# Substitutions in a minibinder against a UspA domain-containing protein

The target is a UspA domain-containing protein from Bacillaceae.

Target sequence: MRKYTNVLVAYDGSDLSMKALNEAITMAKENPALQIDVVTALNPTAQISSAVVYASILNELRKEAVDLLKVVSDVLYEQLPNHVVRTMVLEGNPGNEIVKYANDHERDLIIMGSRGLNGLREWFLGSVSHAVLQRSHCPVLIIK

Starting binder sequence: MSLPDDEHVGLALIPGGKRKLYPDPDDEEEYVELPDEDGSEEEYQAAFERAYEIYRRRRARAQ

In silico complex, binder last:
Amino acid sequence: MRKYTNVLVAYDGSDLSMKALNEAITMAKENPALQIDVVTALNPTAQISSAVVYASILNELRKEAVDLLKVVSDVLYEQLPNHVVRTMVLEGNPGNEIVKYANDHERDLIIMGSRGLNGLREWFLGSVSHAVLQRSHCPVLIIK
Amino acid sequence: MSLPDDEHVGLALIPGGKRKLYPDPDDEEEYVELPDEDGSEEEYQAAFERAYEIYRRRRARAQ
């Protein structure tokens, strides 16, 4: 396996995104120079014609994302006190924003969950992970 | 027995014009070709199913 030093984790609080975070932590424990950025992306998918309603939904989602990433930050600080770690809320189309962040911050690996189902023949790649795989210029590790 | 019930497959995409899907990122001898950026959802799904079959086969051999 290639050595990675600038890892991006896409995190949404799901079991698979937690496994993706744990994989990044495991990699960091084996490589003192590894840096972890963890992002969560917000994009209300409803067709919302009212600017007031749209802004209110985004504000609530933003607060939830901040709370979610605070838990992540606490875990990272506790388990990786000597590593560079960062969390960030992204707003916009999740696939586009994840790839853009990876490029802008020179990440050399994206780790994210797929949408898993019971049974090995019923793999469904989620829309976000599909978009990241289509557009990424760096390797993508899919956890399922 | 939580690990045997979980499906843990790490897959990696290597950029640079070679779009390869590795069922085991630590063993690059086996891979599936990942569709180009124009690939359909069905083509991406098929590539992942094939990679997962390889992963299962390797897991069964490893005992």

All structures, and all gains, losses and neutral effects, are computed rather than measured.

## L13V/R19H

Binder strand residue L13 pairs backbones with target V140, and loop residue R19 hydrogen-bonds to the backbone of target L133. Predicted affinity after L13V/R19H is reduced, so the starting sequence remains the working design. The variant cannot be placed reliably. Histidine may lack arginine's reach, but neither substitution is tested alone.

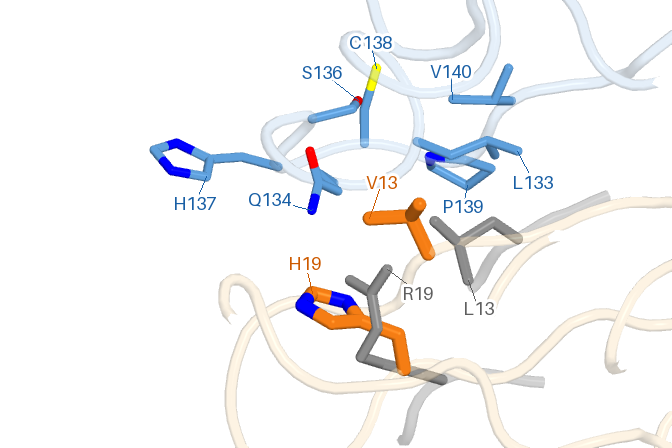
L13V/R19H near target L133 and V140, with old side chains gray, new ones orange and target residues blue. Each close-up shows one of several predicted models, with close polar atoms joined by dashes; the description keeps to bonds found in a majority of the models.

## R19S/E37L

Binder R19 bonds to the backbone of target L133, while the backbone of binder loop residue E37 bonds to target Q134. After R19S/E37L, modelled affinity is lower. No dependable complex emerges, though serine is plausibly too short to replace arginine's bond.

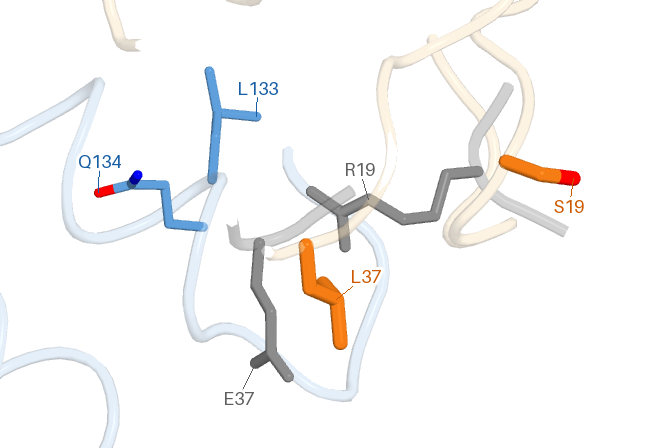
R19S/E37L, overlaid on the earlier pose, with target L133 and Q134.

## L11W/P15V

Binder L11 pairs backbones with target L141 and I142, and loop residue P15 rests against target H137, C138 and P139. Once L11W/P15V is introduced, the design becomes a weaker predicted binder. Its placement is uncertain. Tryptophan might crowd the strand, or losing proline might loosen the loop.

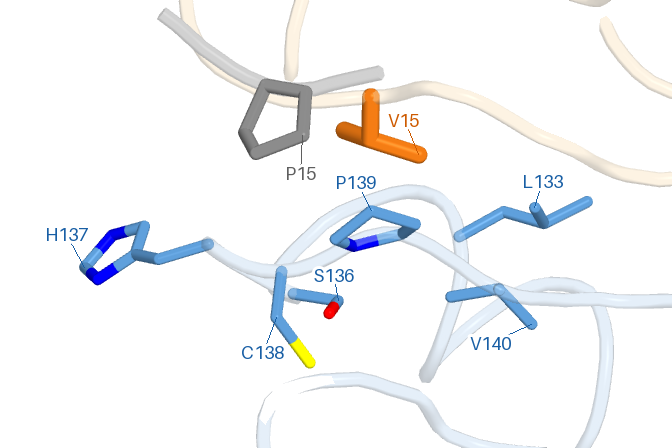
P15V beside target H137, C138 and P139.

## L13E/E41Q

Binder L13 pairs with target V140, and E41, in the binder's helix, touches target H130. With L13E/E41Q, computed affinity improves, and this variant becomes the working design.

E13 forms a salt bridge with target R2. Q41 keeps its contact with target H130, bonds to it through the binder backbone, and also bonds to the backbone of target L125. The binder shifts, pairing its G10 and A12 with target I142 and V140, respectively, and setting its L11 against target L141. Charge pairing, the amide's hydrogen-bond donor and the altered strand register could each contribute.

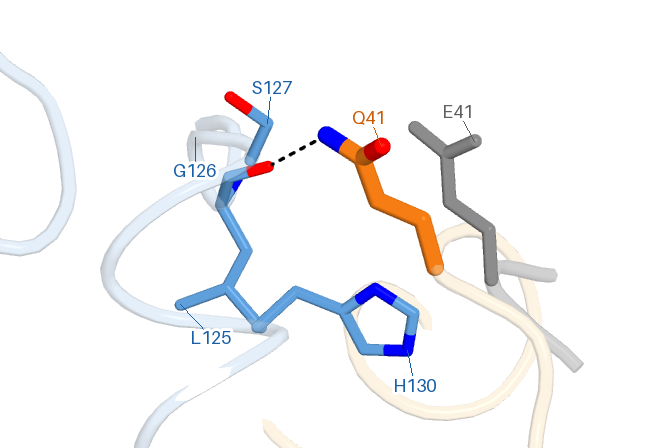
E41Q beside target L125, G126, S127 and H130.

## I14R

Binder loop residue I14 lies against target L133 and S136. What I14R does is sharply reduce predicted binding. No trustworthy arrangement is found, perhaps because a long, charged side chain suits this partly nonpolar patch poorly.

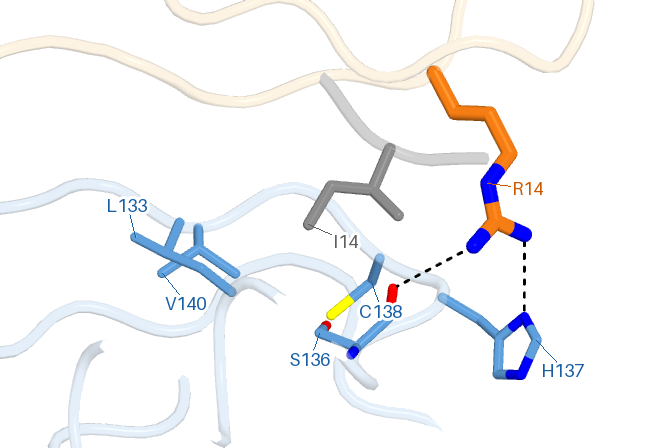
I14R near target L133, S136 and C138.

## I14T/Q41L

Binder I14 touches target L133 and S136, while binder Q41 bonds to the backbone of target L125 and contacts H130. Expected affinity after I14T/Q41L is about unchanged, and neither substitution is kept.

T14 hydrogen-bonds to the backbones of target S136 and C138. L41 trades the bond to target L125 for nonpolar contact and retains the H130 interactions. Binder Q45 gains contact with target L125 but loses its bond to W123, and binder P15 leaves target P139. These gains and losses may cancel.

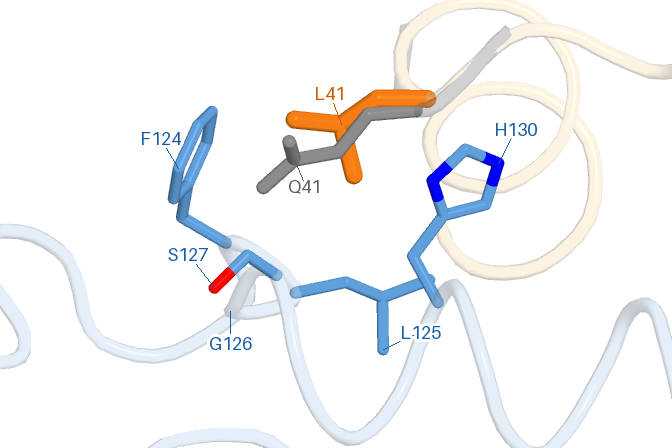
Q41L near target F124, L125 and H130.

## Y44F

Binder helix residue Y44 sits against target L125, H130, L133 and Q134. After Y44F, predicted affinity is much lower. The binding mode is unresolved. Only a hydroxyl is removed, which suggests that it matters, although the contacts do not show why.

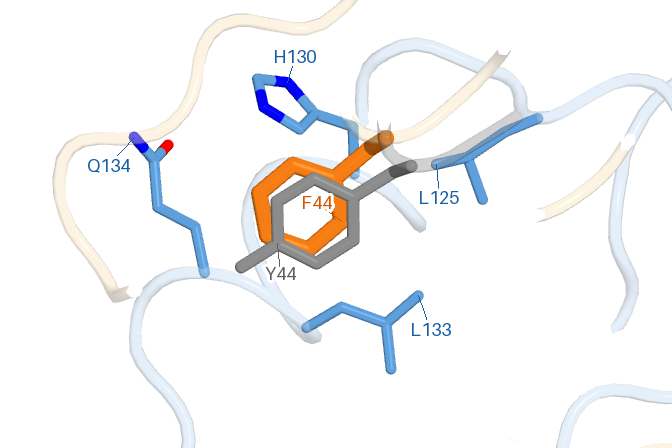
Y44F among target L125, H130, L133 and Q134.

## I14Y

Binder I14 meets target L133 and S136 without hydrogen bonding. Once I14Y is introduced, the design is predicted to bind far more tightly, and it becomes the working design.

Y14 bonds to the backbone of target L133 and lies against S136 and C138. Binder R19 gains a bond to the backbone of target Q134. Binder E13 exchanges its salt bridge for contact with target P139, while binder P15 leaves target C138 and P139. Tyrosine probably suits this site by combining a broad, uncharged ring with a hydrogen-bond donor, which isoleucine, threonine and arginine cannot do.

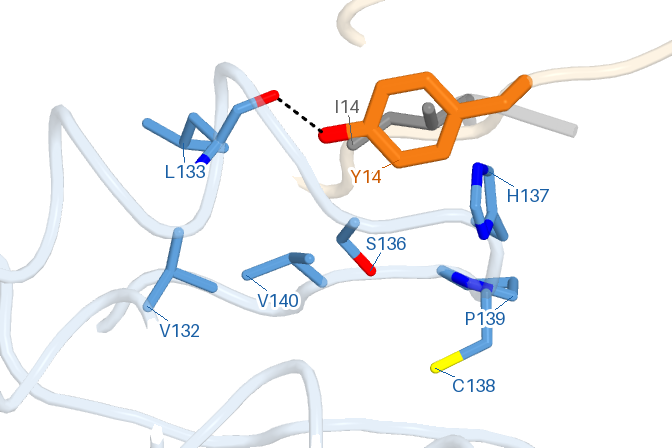
I14Y beside target L133, S136 and C138.

## G10A/R19V

Binder G10 pairs with target I142, and binder R19 now bonds to the backbones of target L133 and Q134. With G10A/R19V, computed affinity falls far below that of the working design. The complex cannot be modelled with confidence. Valine cannot supply arginine's side-chain bonds, and alanine might also crowd the paired strands.

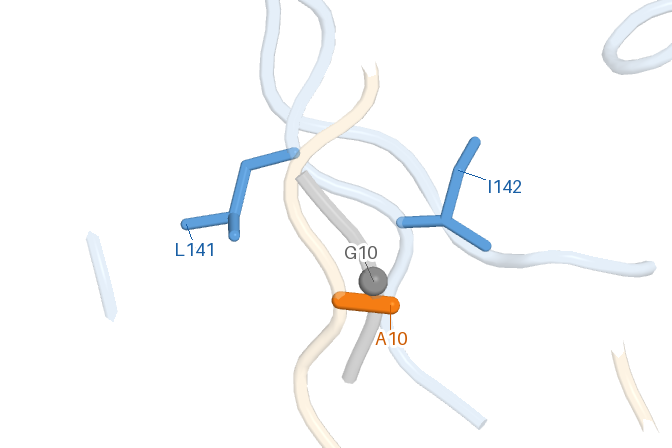
G10A beside target L141 and I142.

## G10N/R19S

The same binder residues change: G10, paired with target I142, and R19, bonded to target L133 and Q134. What G10N/R19S does is greatly reduce modelled binding.

N10 preserves the backbone pairing, but S19 makes no lasting contact with the target. Binder H8 stops resting against target K144, while binder Y14 gains target P139. Losing arginine's bonds is a likely cause, though a cost from asparagine cannot be excluded.

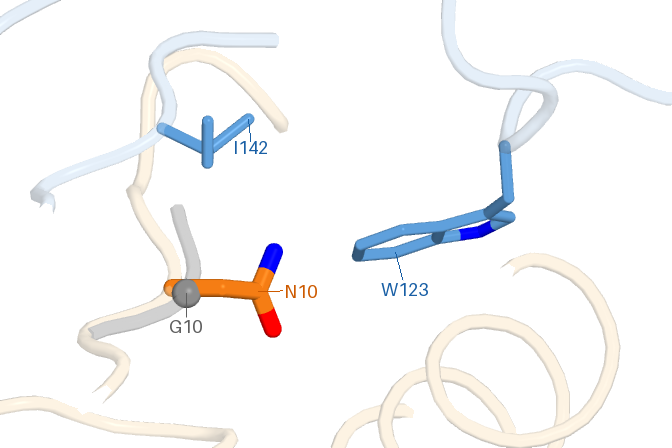
G10N with target W123 and I142.

## G39S/Y44F

The backbone of binder loop residue G39 bonds to target H130 and Q134, and binder Y44 touches both, along with target L125 and L133. Predicted affinity after G39S/Y44F is greatly reduced.

S39 keeps the backbone bonds, and F44 loses only target L125. Binder R19 loses its bond to target Q134, while binder E13 regains the salt bridge with target R2. These modest changes hardly explain so large a drop, but Y44F is already costly alone in an earlier working design.

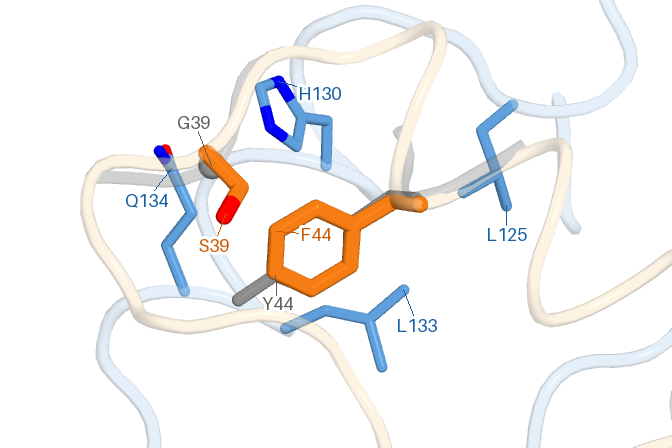
G39S/Y44F with target L125, H130, L133 and Q134.

## L11W/R19I

Binder L11 rests on target L141, and binder R19 bonds to the backbones of target L133 and Q134. After L11W/R19I, expected affinity is much lower. The variant has no well-defined position on the target. Excess bulk on the strand, the loss of arginine's donors, or both could be responsible.

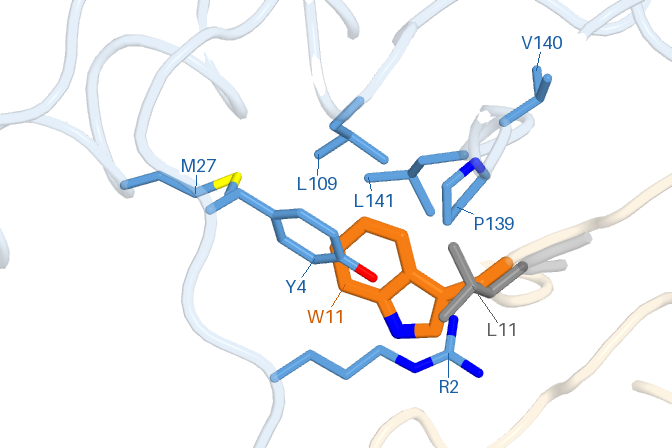
L11W near target R2, Y4, L109 and L141.

## Y14N/Y44P

Binder Y14 bonds to target L133 and touches S136 and C138, while binder Y44 covers target L125, H130, L133 and Q134. Once Y14N/Y44P is introduced, the design becomes a far weaker predicted binder. No reliable contacts can be assigned. Both aromatic rings are gone, and proline probably disturbs the helix.

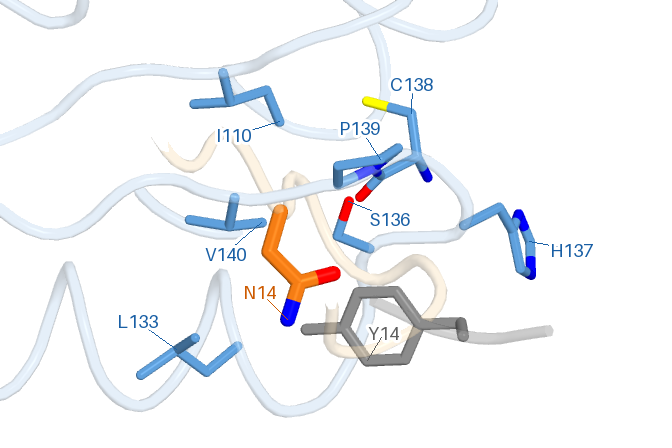
Y14N, overlaid on the earlier pose, near target L133, S136 and C138.

## E13I

In the working design, binder E13 touches target P139. With E13I, computed affinity is greatly diminished.

The binder shifts, and I13 meets target L133. Binder H8 loses its backbone pairing and side contact with target K144, and binder V9 leaves target L141, although binder Q45 regains its bond to target W123. A hydrophobic residue here may favor a position that pulls the strand's other end away.

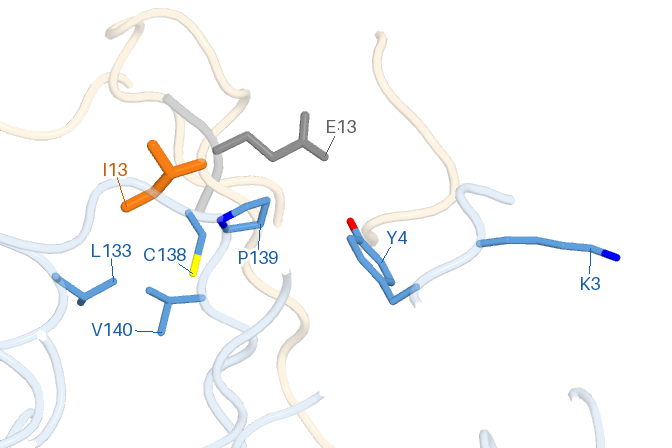
E13I near target L133, P139 and V140.

## Y14A/G39I

Binder Y14 engages target L133, S136 and C138, and the backbone of binder G39 bonds to target H130 and Q134. What Y14A/G39I does is strongly reduce predicted binding. The interface geometry is uncertain. Alanine removes both ring and hydroxyl, and isoleucine may resist a loop shape that glycine allows.

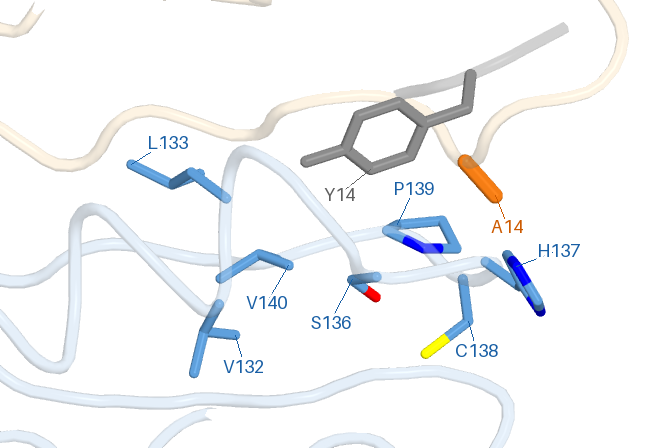
Y14A beside target L133, S136 and C138.

## H8Y/Q41L

Binder loop residue H8 touches target K144 and pairs with its backbone. Binder Q41 bonds to the backbone of target L125 and contacts H130. Predicted affinity after H8Y/Q41L is improved, and both substitutions enter the working design.

Y8 keeps the interactions with target K144 and also reaches W123. L41 lies against target L125 and H130, retaining its backbone bond to H130. The added aromatic contact is a plausible source of the gain, since the earlier variant containing Q41L is neutral, but neither substitution is isolated.

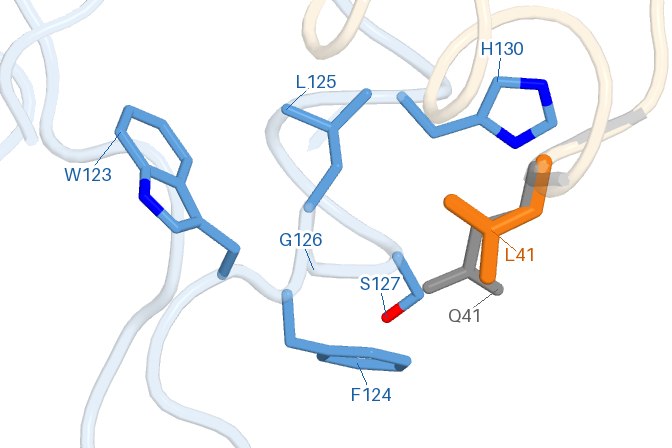
Q41L near target W123, L125 and H130.

## The design with H8Y/L13E/I14Y/E41L

The best design overall carries H8Y/L13E/I14Y/E41L and is predicted to bind far better than the starting design. Its interface is modelled with confidence and includes salt bridges from binder E13 and E28 to target R2.

Final binder sequence: MSLPDDEYVGLAEYPGGKRKLYPDPDDEEEYVELPDEDGSLEEYQAAFERAYEIYRRRRARAQ

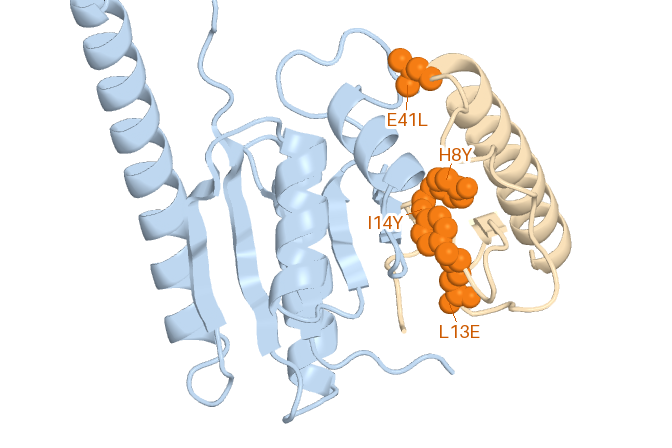
The final complex, with the target pale blue, the binder pale orange and the H8Y/L13E/I14Y/E41L side chains as orange spheres.

## What the target favors

The predictions favor a binder whose backbone, at positions 8, 10 and 12, pairs with target K144, I142 and V140, while its nonpolar V9 and L11 cover target L141. Alongside, binder helix residues L41, Y44, F48 and Y52 supply nonpolar and aromatic surface around target W123, L125, H130 and L133.

Single substitutions give the firmest guidance for the binder: tyrosine at 14, offering a ring and a hydrogen bond; tyrosine over phenylalanine at 44; and glutamate over isoleucine at 13. Paired substitutions more tentatively support tyrosine at 8, leucine or glutamine at 41, and arginine at 19 to reach the backbone of target L133 and Q134.

The predictions argue against arginine at binder position 14, isoleucine at 13 and removal of the hydroxyl at 44. Replacing binder G10, R19 or G39, or placing tryptophan at 11, always accompanies weaker predicted binding, although none of these changes is tested alone.